User: What surface does this nanobody cover on its target, a Vibrio thioesterase?

Target: MKITEFIKTFDVRFTDLNAGNHLSNHMFLAYITDHLSCYLNEHGWSLGNIYGYSTLLTEVSIKFKREVFEFDQVTLRISETNIKSRKLSIHFTATVKDKIVATSVHDYSLMKDNRISSISEDVTKLFLI

Starting nanobody: QVQLQESGGGSVQAGGSLRLSCVASGSISSILLMDWYRQAPGKQRELVAGIFRGGAPRYGDFVKGRFTISRDNAKNTVYLQMDSLKPEDTAVYYCAAETEEGTGEFPDYWGHGTQVTVSS

A model of the two together, with the target as the first chain:
């Protein structure tokens, strides 16, 4: 399955809300982490083992564009990737009723033997759009 | 500022095909998503298809499988290939763009629209 075809939807639960009755920031991150983990599992990999490398999350940037409420159905997808020799940037887009509600950028390094490695061609193929 | 210009609309018999084009200009580096919406007389605008900056496509539930969205980055142009057209597809089709800075309820920028008419 291509990364652009791996689309998941979740219903916002009461326990996902902050005190302001909106989807909390940490639950959004949890859903993103789960999404990436599930995508890798579809290919026989995991966040701890992609072709023998582990992932290290080095930076997260989240922009919230619209409020998300209990019972909203959020569609999550990977909308962009940028692959450099030592950095993989994964862009997530969340929509509700077809409108963008949030975007985020997650920067990863790949680790082997406690060292940051170059992004291999095999890994690159998993994240090509 | 982003400007969007649609083209490729027209009249076609049912079962026919049309290809719509949308050329973006101006501050295009901030565009996250380019969409096609349509509006038939007496109806609300509805999402037809879109393409994210990275190339990932999306489709409205009702048109998936008959329409294909694509992009030519060198020309800053998004295409909507519409096959197996039905009279129900008759509408004004609008190109729209969502940018990083936009926070409104709708896409930040809209084109002027192009008429698609499908006769039985």

Reply: It covers several strands and adjoining loops, where charged side chains surround the target's Ile100. Numbering is sequential along each chain, not an antibody scheme. All structures and outcomes here come from computation, so real binding may differ.

User: What do L32I and E98D do together?

Reply: The binder's Leu32 grazes target Thr103, while its Glu98 pairs with target Lys65 and Arg66 and rests on Ile100. The mutant ranks lower than the start. Both new side chains touch target Ile100, but the shorter aspartate loses both salt bridges, a possible cause.

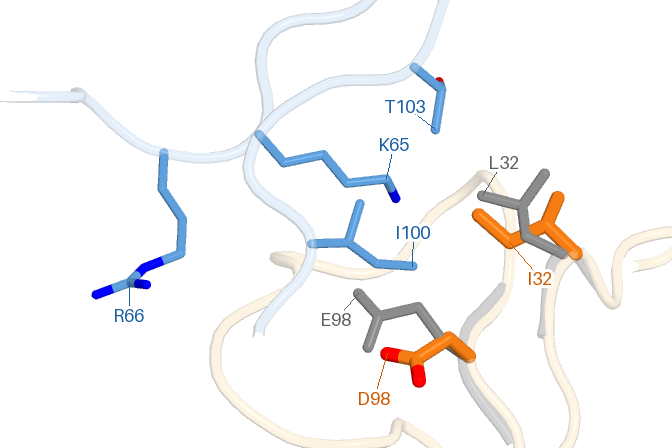
L32I and E98D near target Lys65, Arg66 and Ile100, with old side chains gray, new ones orange and target residues blue. Throughout, dashed lines are the polar contacts of just the one model drawn; the discussion ignores those that don't recur across predictions.

User: And M34I with E100L?

Reply: The binder's Met34 has no steady contact; its Glu100 pairs with target Lys63. These mutations are computed to be unfavorable. Ile34 stays off the target, and leucine trades the salt bridge for packing against Lys63. Either could be responsible.

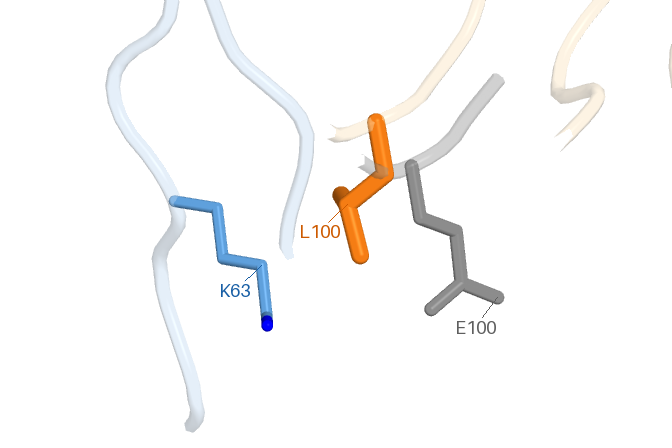
E100L beside target Lys63.

User: What about E101D alone?

Reply: The binder's Glu101 only brushes target Lys65. Shortening it is predicted to be helpful, giving a new running best. Asp101 has no steady contact, so the benefit seems indirect: binder Leu32 now packs against target Ile100, and binder Phe106 against Arg66 and Lys99, although binder Glu105 loses its bridge to Lys99.

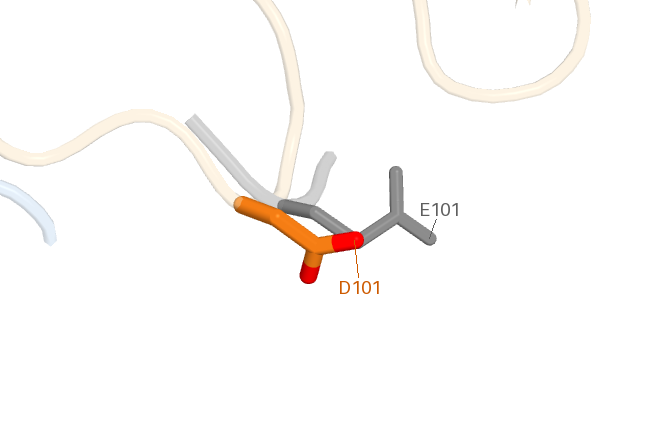
E101D, with no target residue close enough to draw.

User: How do E98D and G104S fare on that background?

Reply: The binder's Glu98 bridges target Lys65 and Arg66 and touches Ile100; its Gly104 skims Arg66. The mutant ranks far lower. Aspartate keeps both bridges but leaves Ile100, and serine still skims Arg66, changes that hardly explain such a drop.

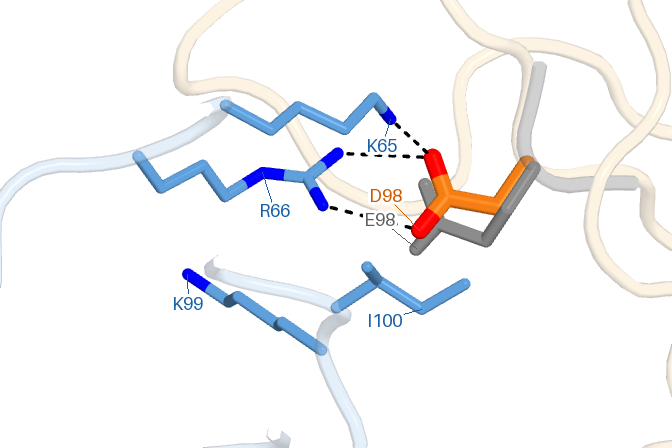
E98D among target Lys65, Arg66, Lys99 and Ile100.

User: E100S with F106L?

Reply: The binder's Glu100 pairs with target Lys63, and its Phe106 lies against target Arg66, Asp98 and Lys99. The pair is predicted to be very damaging. No reliable binding arrangement emerges, perhaps because a charge and a broad ring vanish together.

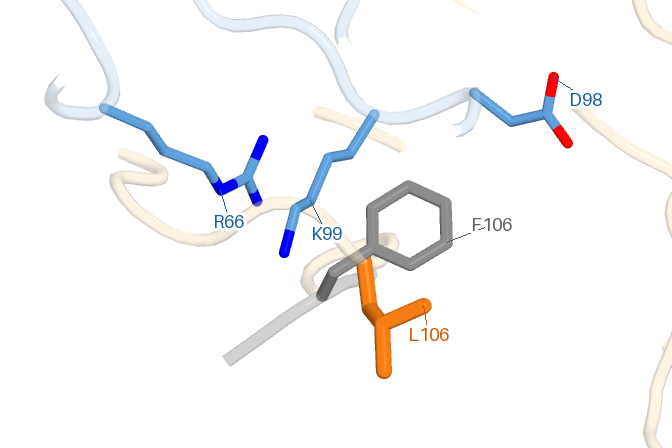
F106L near target Arg66, Asp98 and Lys99.

User: What if L32I accompanies E100L?

Reply: The binder's Leu32 touches target Ile100, and its Glu100 bridges Lys63. This combination is predicted to be advantageous and joins E101D in the running best. Ile32 keeps its partner, Leu100 packs against Lys63, and binder Asp101 takes over that salt bridge, while binder Asp108 loses one to Arg66. Both mutations previously appeared in lower-ranking mutants, so context seems to matter.

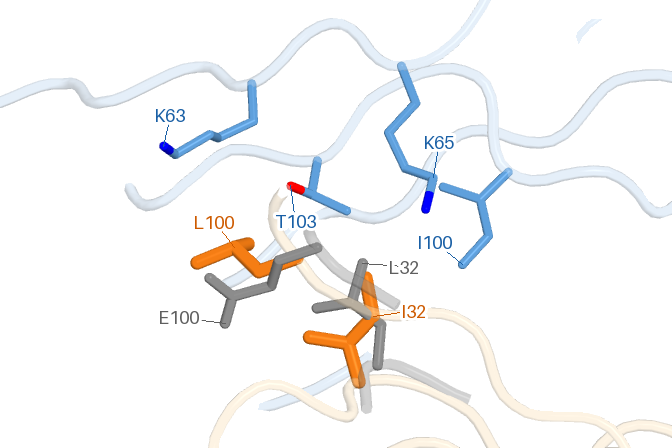
L32I and E100L near target Lys63 and Ile100.

User: F52Y and E98K?

Reply: The binder's Phe52 rests on target Arg77, Ser79 and Thr93, and its Glu98 pairs with Lys65 and Arg66. The result is computed to be strongly unfavorable, with placement uncertain. Lysine would plausibly repel those positive partners, though tyrosine's hydroxyl may also interfere.

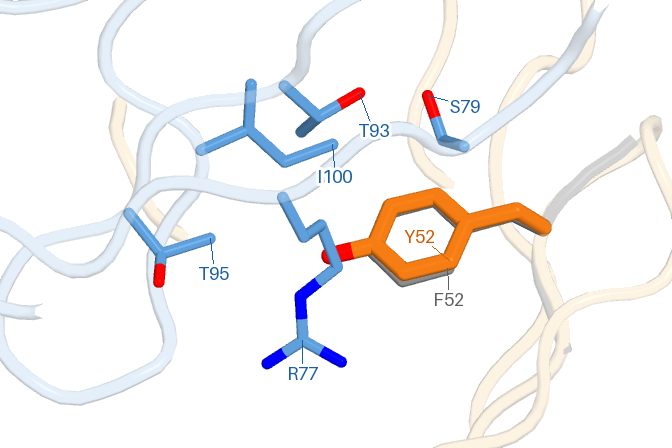
F52Y beside target Arg77, Ser79 and Thr93.

User: How about L100M and F106T?

Reply: The binder's Leu100 contacts target Lys63; its Phe106 contacts Arg66 and Lys99. This mutant ranks much lower and cannot be placed reliably. Threonine may be too small to cover those long side chains, but methionine's share is unknown.

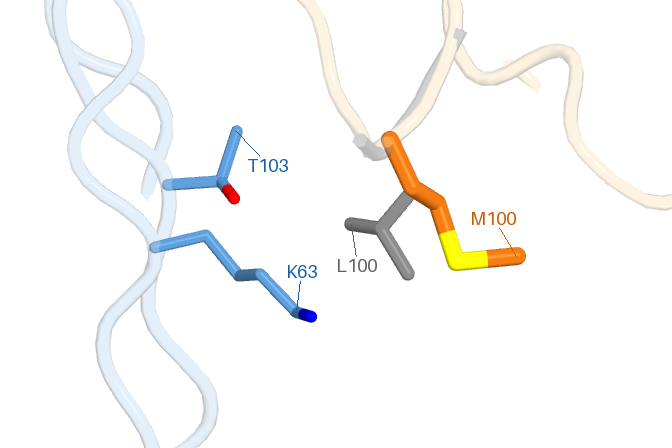
L100M near target Lys63 and Thr103.

User: A56S plus D108N?

Reply: The binder's Ala56 sits against target Thr4 and Ser79, and its Asp108 pairs with Lys65. These mutations are predicted to be very harmful, leaving the docking unclear. Neutral asparagine cannot form that salt bridge, and serine may suit alanine's spot poorly.

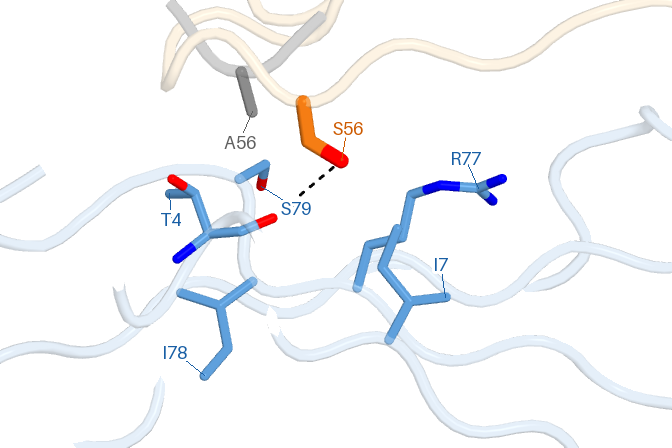
A56S near target Thr4 and Ser79.

User: What happens with F52V and R53H?

Reply: The binder's Phe52 covers target Arg77, Ser79 and Thr93, while its Arg53 pairs with Glu80. The ranking falls far lower, without a dependable pose. Valine offers less surface, and the shorter, mostly neutral histidine probably cannot replace arginine.

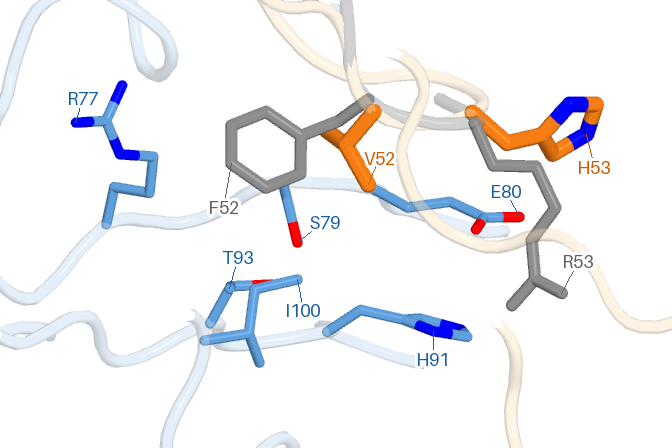
F52V and R53H near target Arg77, Ser79, Glu80 and Thr93.

User: G54S and F106Q?

Reply: The binder's Gly54 lightly touches target Ser79, Glu80 and Ile129; its Phe106 leans on Arg66 and Lys99. The change is predicted to be severely damaging, and no clear complex forms. Serine might crowd the CDR2 loop, or polar glutamine might pack poorly.

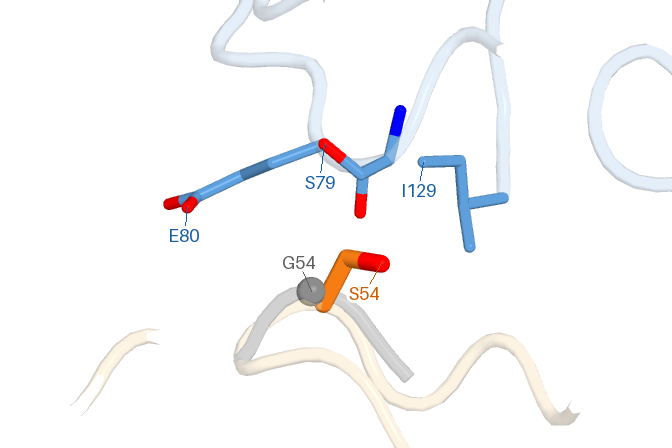
G54S beside target Ser79, Glu80 and Ile129.

User: And F52N with L100W?

Reply: The binder's Phe52 meets target Arg77, Ser79 and Thr93, and its Leu100 meets Lys63. Together the mutations are computed to be highly unfavorable, with the binder's position unresolved. Losing the ring over the strands could matter, as could tryptophan's bulk.

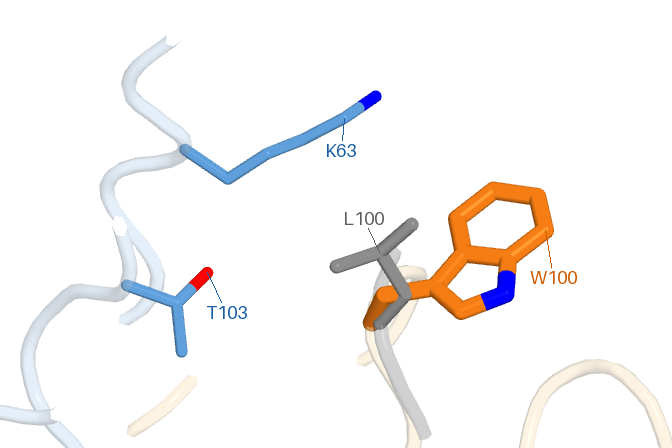
L100W near target Lys63 and Thr103.

User: R53V and F106E?

Reply: The binder's Arg53 bridges target Glu80, and its Phe106 packs against Arg66 and Lys99. The mutant ranks far below the running best and lacks a trustworthy pose. Valine cannot pair with Glu80, and glutamate, despite positive neighbors, may not replace aromatic packing.

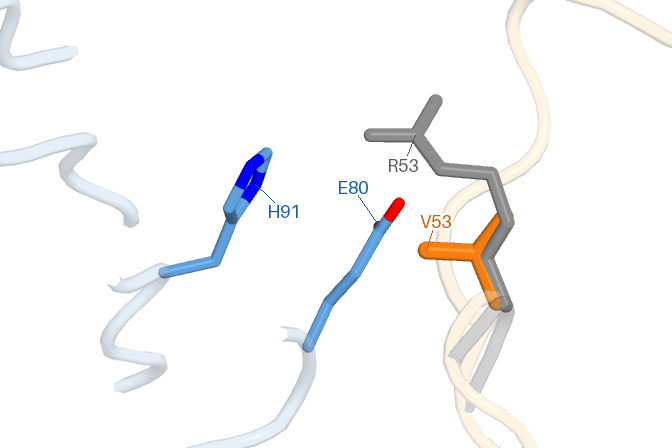
R53V near target Glu80 and His91.

User: What about I28T with E98D?

Reply: The binder's Ile28 has no lasting contact; its Glu98 reaches target Lys65, Arg66 and Ile100. This pairing is predicted to be very harmful. With no settled arrangement, contacts cannot explain why.

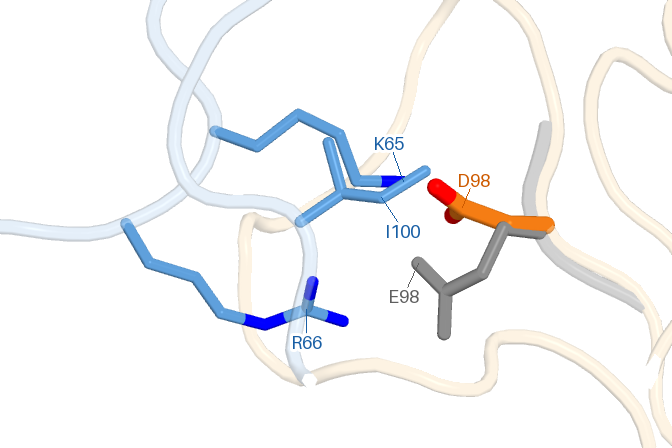
E98D near target Lys65, Arg66 and Ile100.

User: And P107S with E98D?

Reply: The binder's Pro107 makes no steady contact, and its Glu98 has those same partners. The mutant ranks higher and becomes the running best. Binder Asp98 keeps target Lys65 and Ile100 but releases Arg66, while Ser107 stays off the target. Binder Phe106 shifts from Arg66 onto Lys63, Phe64 and Lys65, although Thr99 and Asp101 in the same loop lose polar contacts. Removing proline may let CDR3 resettle around the shorter acid, but neither mutation is tested alone.

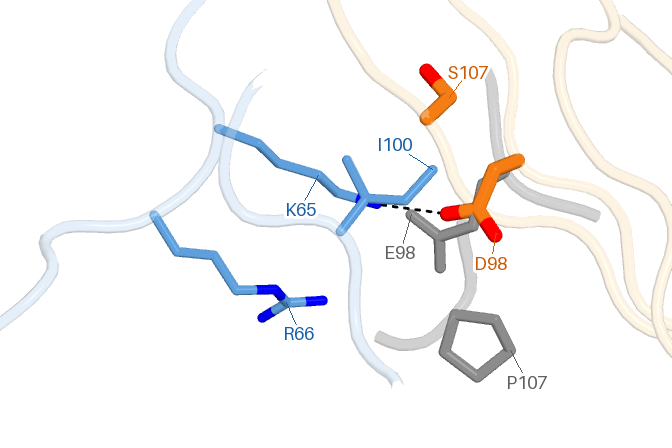
E98D and P107S, with target Lys65, Arg66 and Ile100.

User: L33F and F106W?

Reply: The binder's Leu33 touches target Ile100, and its Phe106 now spans Lys63, Phe64, Lys65 and Thr103. Enlarging both is computed to be very unfavorable. The placement becomes doubtful, possibly because one or both sites lack room.

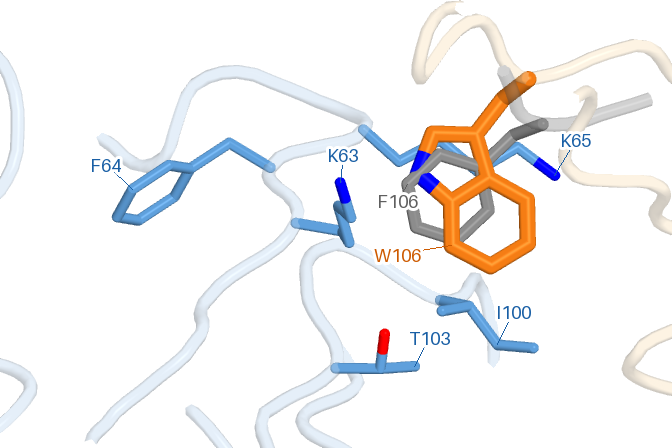
F106W near target Lys63, Phe64, Lys65 and Thr103.

User: G54T with F106H?

Reply: The binder's Gly54 grazes target Ser79, Glu80 and Ile129, and its Phe106 occupies that same patch around Phe64. The mutant is predicted to be highly damaging, with no convincing pose. Branched threonine may strain CDR2, or histidine may be too polar.

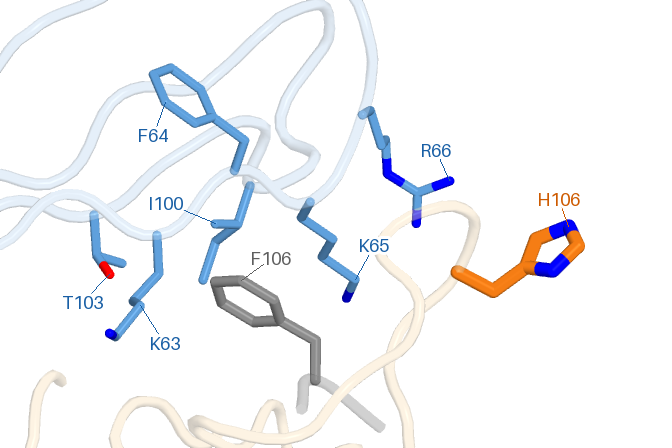
F106H near target Lys63, Phe64 and Lys65.

User: What does G104S do alone?

Reply: The binder's Gly104 just brushes target Lys63. Replacing it ranks far lower. Ser104 gains a backbone hydrogen bond to target Arg66, but binder Phe106 leaves Lys63, Phe64 and Lys65 for Lys99, and binder Arg58 approaches the like-charged target Arg77. Glycine probably allows a loop shape that serine disfavors, consistent with the earlier mutant containing G104S.

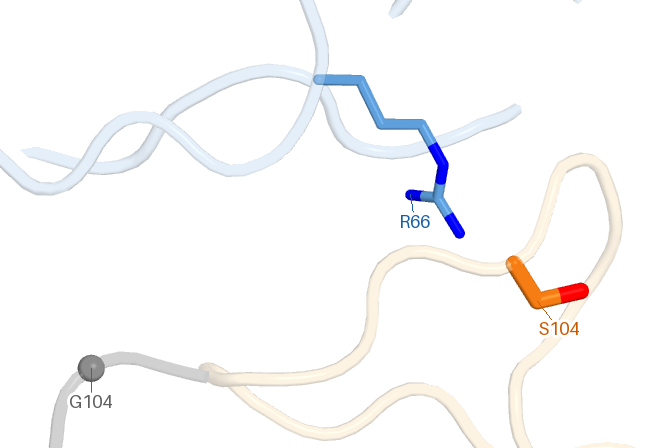
G104S beside target Arg66.

User: Which design is best overall?

Reply: The one carrying L32I, E98D, E100L, E101D and P107S. It ranks far higher than the start, and its interface is predicted with confidence.

Final nanobody: QVQLQESGGGSVQAGGSLRLSCVASGSISSIILMDWYRQAPGKQRELVAGIFRGGAPRYGDFVKGRFTISRDNAKNTVYLQMDSLKPEDTAVYYCAADTLDGTGEFSDYWGHGTQVTVSS

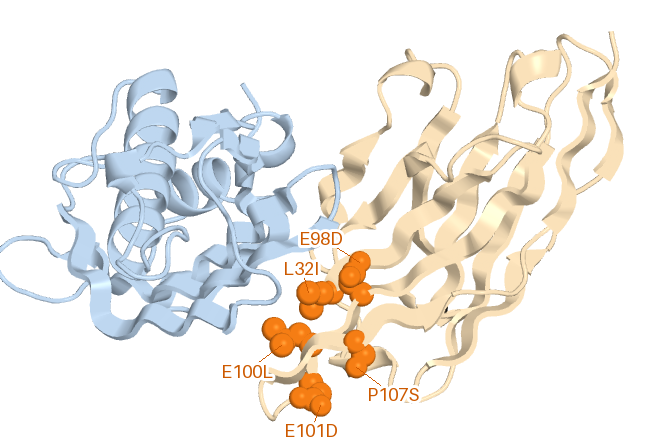
The final complex, with the target pale blue, the binder pale orange and mutated side chains as orange spheres.

User: So what does this target want from a binder?

Reply: The predictions favor nonpolar packing flanked by complementary charges. In CDR1, aliphatic Ile32 and Leu33 cover target Ile100. In CDR2, Phe52 lies across target Arg77, Ser79 and Thr93, small Ala56 meets Thr4, and positive Arg53 pairs with Glu80. The binder's Leu47 and Arg58 hold target Asp98, and its Tyr37 hydrogen-bonds to Lys99.

In CDR3, the predictions favor acids at binder positions 98 and 108 facing the target's Lys65 and Arg66 loop, leucine at 100 against Lys63, and phenylalanine at 106. Aspartate at 98 comes out ahead only alongside Ser107.

The clearest thing to avoid is serine in place of binder Gly104. Replacing the binder's Phe52, Arg53, Gly54 or Phe106, or removing the negative charge at 98 or 108, also looks risky, though that evidence comes entirely from paired mutations.